Two arginines stand out on the surface this nanobody was designed to cover. They give the site a strong positive character, right beside a greasy patch of proline, leucine and isoleucine. The target is a cupin domain-containing protein from Actinomycetota. Numbering runs sequentially along each chain, not by an antibody scheme.

Target sequence: MERWHLPSIEANGKREPRVLFSRPGCRAVLIDLNAGDELGAHRLHEHAVVEVVSGRLGLGVDGHDVECDAGTLLTFTPGETRSVRALEASRLLLLLAPWPGEGHFRDGEDADPKRMPANAAAPPLAP

Starting nanobody: DVQLVESGGGLVQPGGSLRLSCAASESKVVFHDMAWYRQGPGEQRELVAVIYIDGDIKYADSVKGRFTISRDNAKNMVYLLMSNLRPEDTAVYYCNRLGDKPWGQGTQVTVSS

Predicted structure:
């Protein structure tokens, strides 16, 4: 069992998305945005689940602007194109499932669940 | 509102190398899944490489092992390093956010002996 306390993770001075873990079936990414930053991630092969850990986001839904604050859960289907804008400094948890998704460029090369990307940086809390 | 400008194309011999650049002026590349596409003469545009916001990278099978996508978040740039180029790599190369439109002018890569 591994655990993170998302609100207390120190901000990344580089302002880059950070992988918390990557496992068969699921990958978790922590994202810190400044006010005005726009996140335009959309996956072709995975569902994306976004939880607002802190701050406030704006997005368009069915022709209406919606504001989302801490505790909000958002879901995106594979191939859905959507962006969210930070209305103030915000922290998001992004979950991707299944990981890796079907339809990658080539089977097997994306399947190493223990491989960490170059920007992975947030280890779990000590036991 | 999004302006992406491709550069670095040219004429190169088979086996040669080029580095393409994509300059973004309106949005931070680190917060978008970024992609290179190409369109050869008389062909449909095809996806070549993707760099995702979490640093994950995918390549088309035709370019794996020869091409490398990367980004420089401080300069807000995306790159495509192409090595061991072949005549079939001849195309106009485009940078865009994954799945987005419209397209820029692109940069021409021509591989001929």
């Amino acid at each position: 069992m591994e655990r993170w306390h998302l609100p207390s993770i120190e901000a990344n001075g580089k302002r880059e998305p950070r992988v918390l873990f990557s496992r068969p079936g699921c990958r978790a990414v922590l994202i810190d945005l400044n006010a005005g930053d726009e996140l335009g991630a959309h996956r072709l092969h995975e569902h994306a689940v976004v939880e607002v850990v802190s701050g406030r986001l704006g997005l368009g839904v069915d022709g209406h602007d919606v504001e989302c604050d801490a505790g909000t859960l958002l879901t995106f289907t594979p191939g859905e194109t959507r962006s969210v804008r930070a209305l103030e400094a915000s922290r998001l948890l992004l979950l991707l499932a299944p990981w890796p998704g079907e339809g990658h460029f080539r089977d097997g090369e994306d399947a190493d669940p223990k491989r960490m990307p170059a920007n992975a940086a947030a280890p779990p809390l000590a036991p | 509102d999004v302006q992406l400008v491709e550069s670095g194309g040219g004429l190169v011999q088979p086996g040669g190398s080029l580095r393409l650049s994509c300059a973004a002026s309106e949005s931070k590349v680190v917060f978008h899944d970024m992609a290179w596409y190409r369109q050869g003469p008389g062909e449909q545009r095809e996806l070549v490489a993707v760099i995702y916001i979490d640093g994950d990278i995918k390549y088309a099978d035709s370019v794996k092992g020869r091409f490398t996508i990367s980004r420089d978040n401080a300069k807000n740039m995306v790159y495509l390093l192409m090595s061991n180029l072949r005549p079939e790599d001849t195309a106009v190369y485009y940078c865009n956010r994954l799945g987005d439109k419209p397209w820029g002018q692109g940069t021409q890569v021509t591989v001929s002996s």

The arginines are the target's R27, on a strand, and R43, in the loop that follows strand residues D37 to L39. In the starting model, the binder's D54 (CDR2) formed salt bridges with both. The binder's F31 (CDR1) lay in the greasy patch against target residues P17, I31, L33 and L39, beside D37, while its backbone hydrogen-bonded to the backbone of G40. K28 paired with the target's D37, and L98 (CDR3) rested on L44. Every structure and every effect described here was computed, not measured: the effects come from how a structure prediction model scored each interface.

### Mutant H32F + D54E

These swaps fell in CDR1 and CDR2. H32 hydrogen-bonded through its side chain to the backbone of the target's E38 and touched G40. D54 bridged R27 and R43 and lay on V29.

Should the binder carry H32F + D54E, its affinity for the target was predicted to rise, so both swaps entered the working design. F32 gave up the hydrogen bond but now covered E38, L39 and G40. E54 kept both salt bridges and reached V19 as well. The binder's D56 also gained a salt bridge with R27. A likely reason is that the longer acidic side chain kept its charge pairing while adding contact, though the two swaps were never separated.

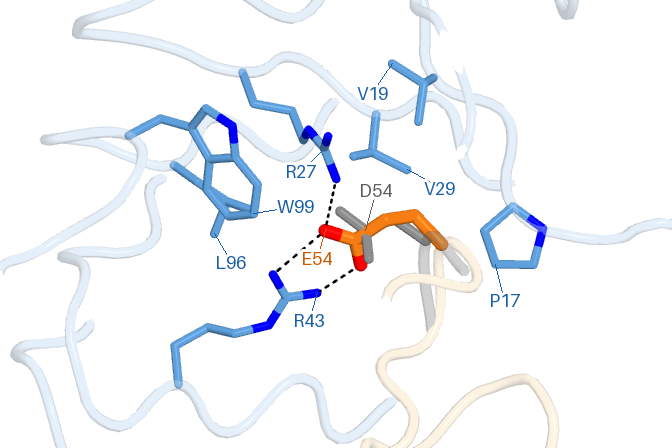
Close-up of D54E, with the old side chain in gray, the new one in orange and target residues, including R27, R43, V19 and V29, in blue. Dashes in these pictures mark polar contacts in a single prediction; only those that persist from model to model count as bonds in the text.

### Mutant F31V + D33V

Both swaps were in CDR1. F31 filled the greasy patch. D33 formed a salt bridge with the target's R43, hydrogen-bonded to the backbone of H42 and touched A41.

Binding of the target by this binder after F31V + D33V was predicted to deteriorate badly, and the working design stood. The model offered no trustworthy placement for the mutant, so its new contacts can't be read. Valine is smaller than phenylalanine and can't pair with an arginine, so either swap could plausibly have done the harm.

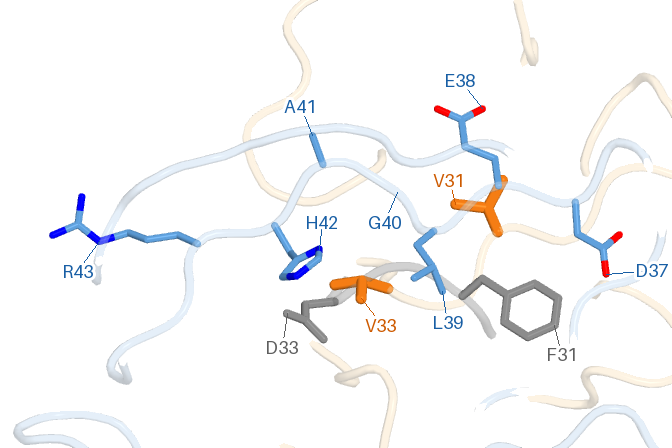
Close-up of F31V + D33V near target residues L39, G40, H42 and R43.

### Mutant F31Y + E54D

Here F31, still seated against P17, I31, L33 and L39, became tyrosine, while E54, the partner of R27 and R43, went back to the shorter aspartate.

For the binder carrying F31Y + E54D, the predicted association with the target was strongly disfavored relative to the working design, which was kept. Again the pose was too uncertain to interpret. Aspartate had sat at position 54 in the starting nanobody, so suspicion leans towards Y31, whose added hydroxyl would bring polarity to a mostly nonpolar pocket. The pair leaves that unproven.

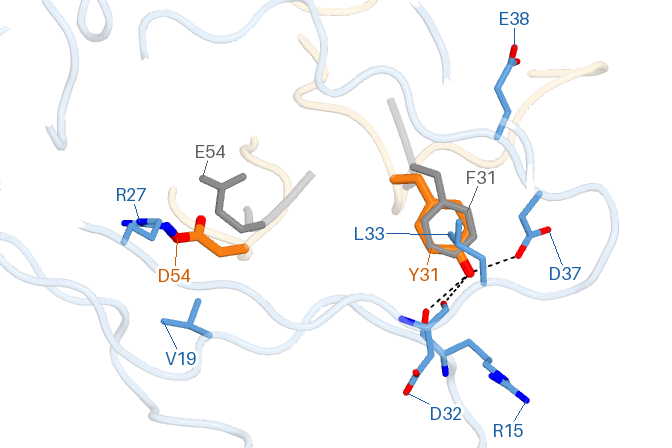
Close-up of F31Y + E54D, with target residues R27, L33, D37 and E38 among those drawn.

### Mutant F32R

F32, in CDR1, lay across the target's E38, L39 and G40. This swap put a long, positively charged side chain in its place.

The predicted verdict on F32R was sharply reduced binding, and F32 stayed. No reliable pose emerged. The nearby E38 might have been expected to welcome an arginine, but any such attraction evidently did not make up for the loss of the phenylalanine in the model. The contacts don't say why.

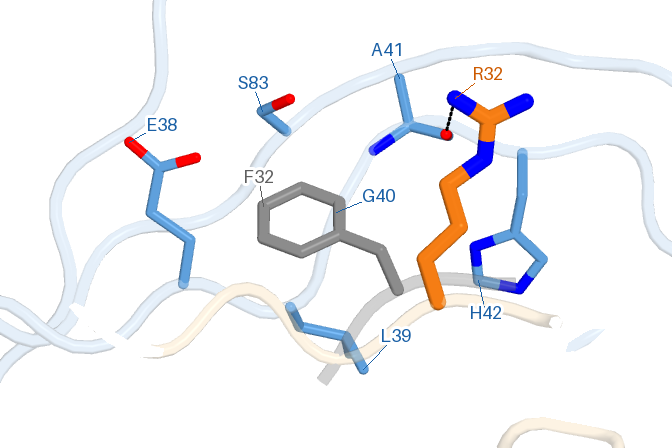
Close-up of F32R beside target residues E38, L39 and G40.

### Mutant I53L + K58T

Both swaps were in CDR2. I53 touched the target's P17, I31 and A41. K58 hydrogen-bonded to H45 and to the backbone of G103.

Should the binder carry I53L + K58T, its affinity for the target was predicted to rise, and both swaps joined the working design. L53 kept only its contact with P17, while T58 settled against H104 and F105. Elsewhere, the binder's K64 came to rest on E109 and R97 formed a salt bridge with E38, while D33 lost its contact with A41. The new R97 pairing may have helped, but the contacts don't show which swap mattered.

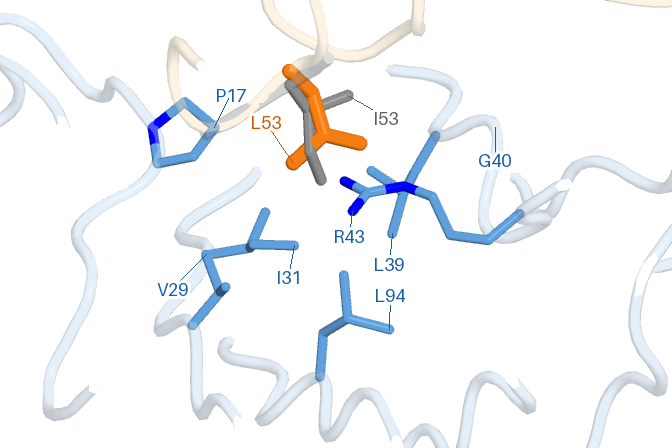
Close-up of I53L, with target residues P17, I31, L39 and R43 among those drawn.

### Mutant F31Q

Position 31 changed alone this time. F31 still occupied the patch formed by P17, I31, L33, D37 and L39, and Q31 would place a polar amide there.

Binding of the target by this binder after F31Q was predicted to deteriorate severely, so F31 was retained. The mutant had no dependable pose. The probable reason is polarity: glutamine suits a largely hydrophobic pocket poorly.

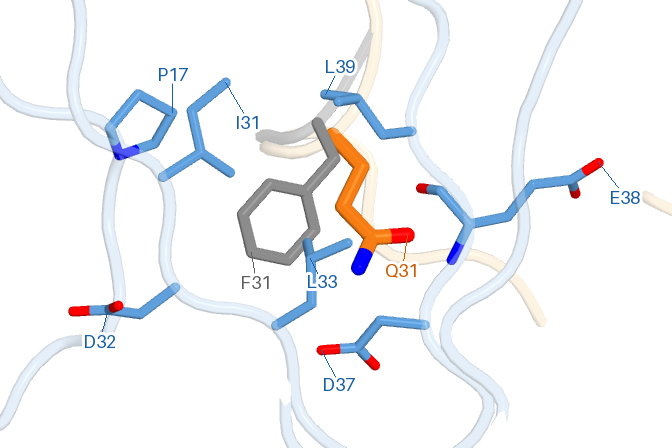
Close-up of F31Q, laid onto the earlier design's pose, near target residues P17, I31, L33 and L39.

### Mutant Y59W

Y59 sat at the edge of CDR2, making only marginal contact with the target's R106 and E109. The swap exchanged one large aromatic for another.

For the binder carrying Y59W, the association with the target was predicted to be on par with the working design, which remained unchanged. W59 gained a hydrogen bond from its backbone to E109. The small effect fits a residue at the rim, where the side chain had little to lose.

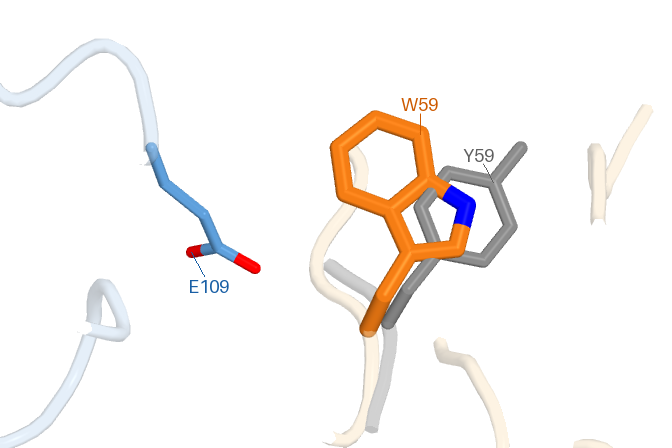
Close-up of Y59W beside target residue E109.

### Mutant D56M + T58Y

D56, in CDR2, held a salt bridge with the target's R27. Its neighbor T58 lay against H104 and F105.

The predicted verdict on D56M + T58Y was greatly reduced binding, and neither swap was kept. The model did not settle on a credible pose. Methionine has no charge to offer R27, which probably contributed, but the bulkier Y58 could also have been at fault.

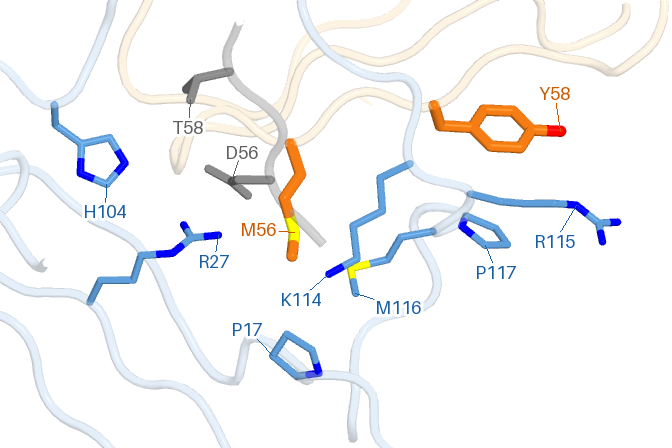
Close-up of D56M + T58Y, with target residues R27, H104, R115 and P117 among those drawn.

### Mutant S27V + D33E

Both swaps were in CDR1. S27 was only loosely near the target's E38, while D33 formed a salt bridge with R43.

Should the binder carry S27V + D33E, its affinity for the target was predicted to hold steady, and the working design was left as it was. V27 stayed just as loosely placed. E33 kept the salt bridge with R43, hydrogen-bonded to the backbone of H42 and touched A41, while R97 lost its pairing with E38. Keeping the negative charge at 33 is a reasonable explanation for the lack of damage.

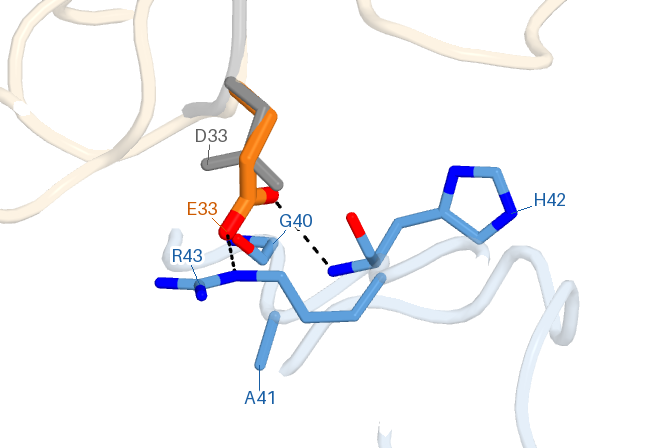
Close-up of D33E near target residues G40, A41, H42 and R43.

### Mutant Y52I

Y52, in CDR2, lay against the target's R43 and H104. Isoleucine is hydrophobic too, but it has no aromatic ring.

Binding of the target by this binder after Y52I was predicted to deteriorate markedly, so Y52 stayed. The pose shifted: I52 touched F105 instead, E54 pressed against R27, and K64 lost E109. Losing the broad aromatic face that had covered R43 and H104 is the likely cause.

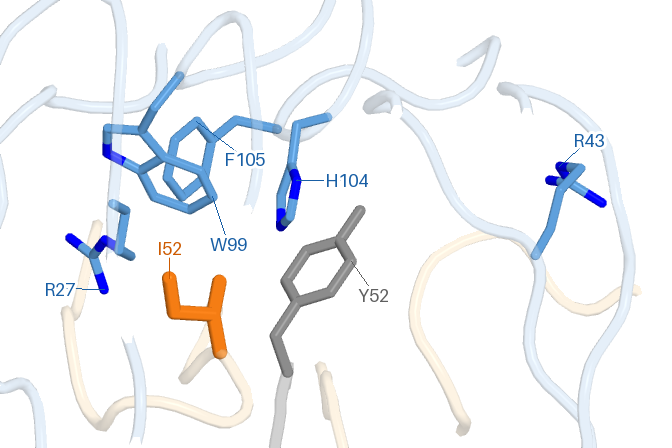
Close-up of Y52I, with target residues R43, H104 and F105 among those drawn.

### Mutant D56N

This swap tested position 56 alone. It kept nearly the same size and shape but removed the negative charge that paired with the target's R27.

For the binder carrying D56N, the predicted association with the target was heavily disfavored relative to the working design, and D56 was retained. N56 still hydrogen-bonded to R27, and S27 gained a hydrogen bond to E38, yet neither compensated. The lost charge is the natural suspect.

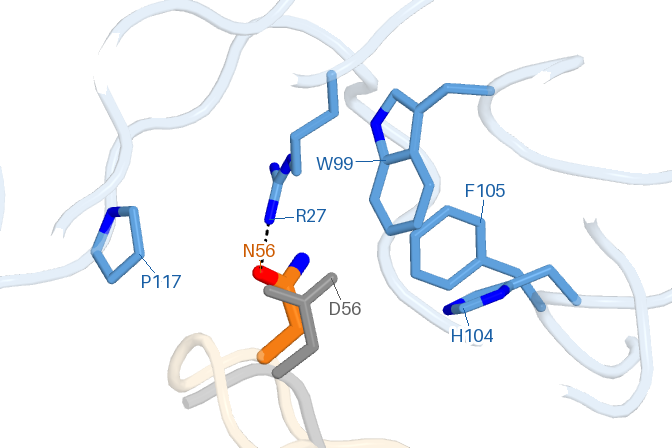
Close-up of D56N, with target residues R27, W99 and F105 among those drawn.

### Mutant F32R + D56P

F32 covered E38, L39 and G40, and D56 paired with R27. Both were replaced together.

The predicted verdict on F32R + D56P was severely reduced binding, and the working design carried on without them. No pose could be trusted. F32R had already been harmful alone, so this result says little about P56 itself, although proline can't supply the charge that D56 offered R27.

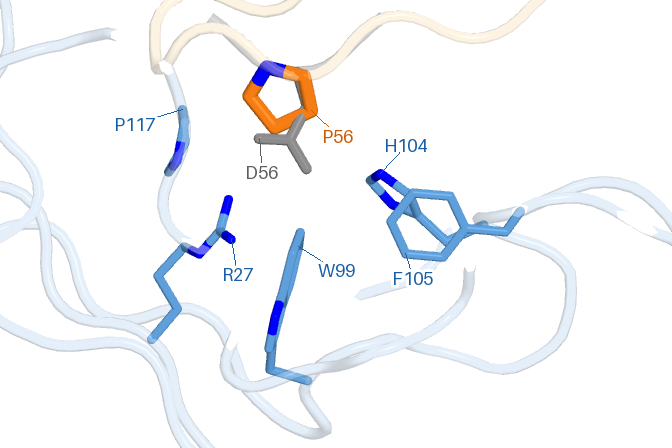
Close-up of D56P, laid onto the earlier design's pose, with target residues R27, W99 and F105 among those drawn.

### Mutant L53V

L53, in CDR2, rested on the target's P17. Valine is also hydrophobic, but smaller.

Should the binder carry L53V, its affinity for the target was predicted to fall steeply, and L53 was kept. V53 still touched P17, and E54 even gained contact with R27, so the listed contacts don't explain so large a drop. Valine's smaller size may have left the area less well filled.

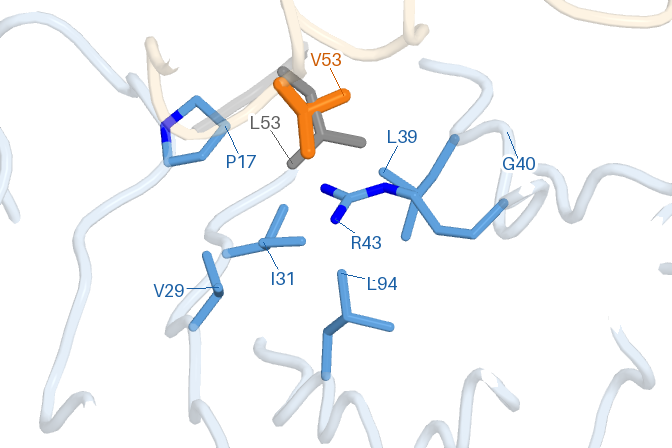
Close-up of L53V, with target residues P17, I31, L39 and R43 among those drawn.

### Mutant D33Q

D33, in CDR1, held its salt bridge with the target's R43. Glutamine is longer and polar, but carries no charge.

Binding of the target by this binder after D33Q was predicted to improve, and Q33 entered the working design. Its side chain hydrogen-bonded to R43 and to the backbones of G40 and H42, and lay against R43. S27 also gained a hydrogen bond to E38. The wider set of hydrogen bonds plausibly outweighed the lost salt bridge.

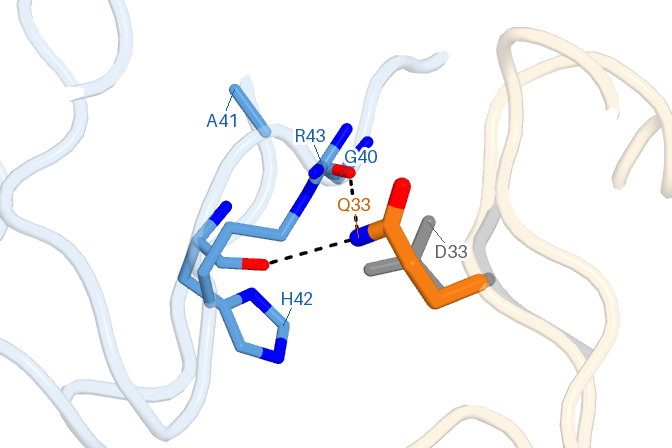
Close-up of D33Q near target residues G40, A41, H42 and R43.

### Mutant Q33K + R97N

Q33 held the hydrogen bonds just described, and R97, in CDR3, formed a salt bridge with the target's E38.

For the binder carrying Q33K + R97N, the predicted association with the target was strongly disfavored relative to the working design, which did not change. The binder adopted a different pose. K33 paired with D107 and hydrogen-bonded to the backbone of R43, while N97 found no lasting partner. Bringing a positive lysine close to R43 is a likely problem, but the two swaps can't be told apart.

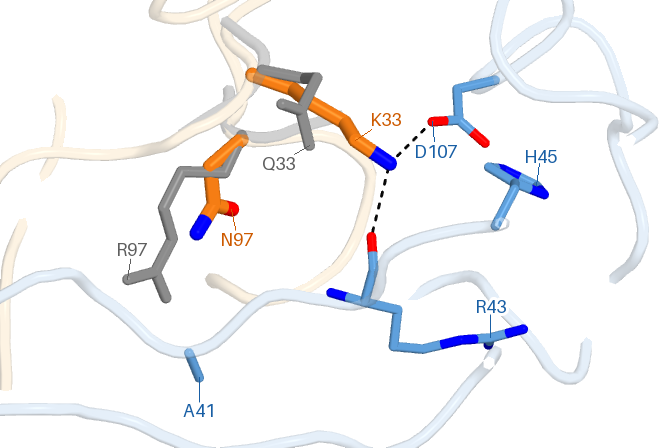
Close-up of Q33K + R97N, with the old binder laid onto the new pose, near target residues A41, R43, H45 and D107.

### Mutant F32H + Y59D

F32 lay over E38, L39 and G40, and Y59 sat loosely near R106. The first swap restored the starting histidine, and the second put an acid at the rim.

The predicted verdict on F32H + Y59D was essentially unchanged binding, so neither swap was adopted. H32 hydrogen-bonded to the backbones of E38 and G40. D59 formed a salt bridge with R106 but sat close to the like-charged E109. E54 reached P117 and K64 reached R106, while S27 lost its bond to E38. The attraction and repulsion around D59 may have roughly cancelled.

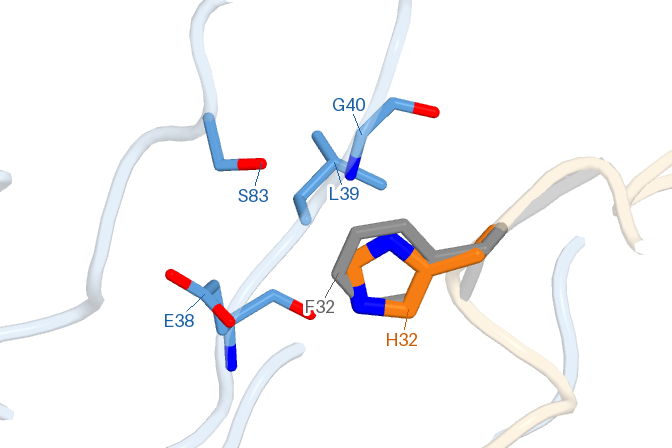
Close-up of F32H beside target residues E38, L39 and G40.

### The resulting design

The best design was the working design with Q33 in place. It carried H32F, D33Q, I53L, D54E and K58T relative to the start, and was predicted to bind far better than the starting nanobody.

Final nanobody: DVQLVESGGGLVQPGGSLRLSCAASESKVVFFQMAWYRQGPGEQRELVAVIYLEGDITYADSVKGRFTISRDNAKNMVYLLMSNLRPEDTAVYYCNRLGDKPWGQGTQVTVSS

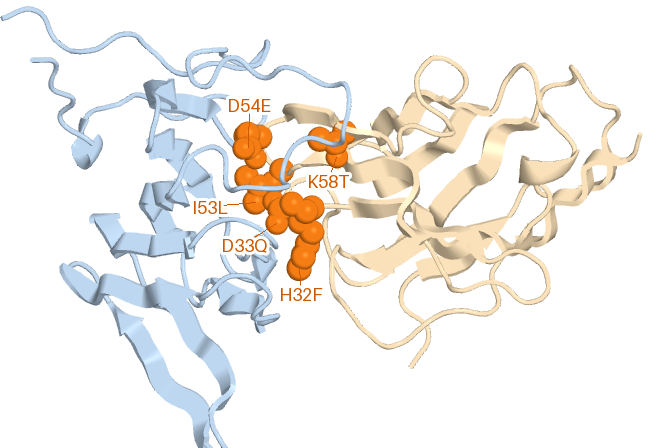
The whole final complex, with the target in pale blue, the binder in pale orange and the side chains that differ from the start as orange spheres.

### What this target wants from a binder

The predictions favored a large, purely nonpolar aromatic at binder position 31, set into the patch of P17, I31, L33 and L39. Glutamine failed there alone; tyrosine and valine failed only in company. They also favored an acid at 56, facing R27: even asparagine, its closest neutral match, was costly. Position 52 called for an aromatic over R43 and H104, and 53 for leucine rather than valine.

At 33, the site rewarded a polar side chain that can hydrogen-bond around R43. Glutamine did best, and glutamate was tolerated alongside S27V. Valine and lysine are best avoided, though each was tried only with another swap. Position 32 accepted phenylalanine or, paired with Y59D, histidine, but not arginine.

Glutamate at 54 and threonine at 58 came with predicted gains, but neither was isolated. Position 59 looked forgiving, so it is a sensible place to vary. The role of R97 remains unsettled, and the pairing of K28 with D37 was never tested. In short, the predictions favored acids facing R27 and R43, a snug aromatic in the greasy patch, and no added positive charge beside R43.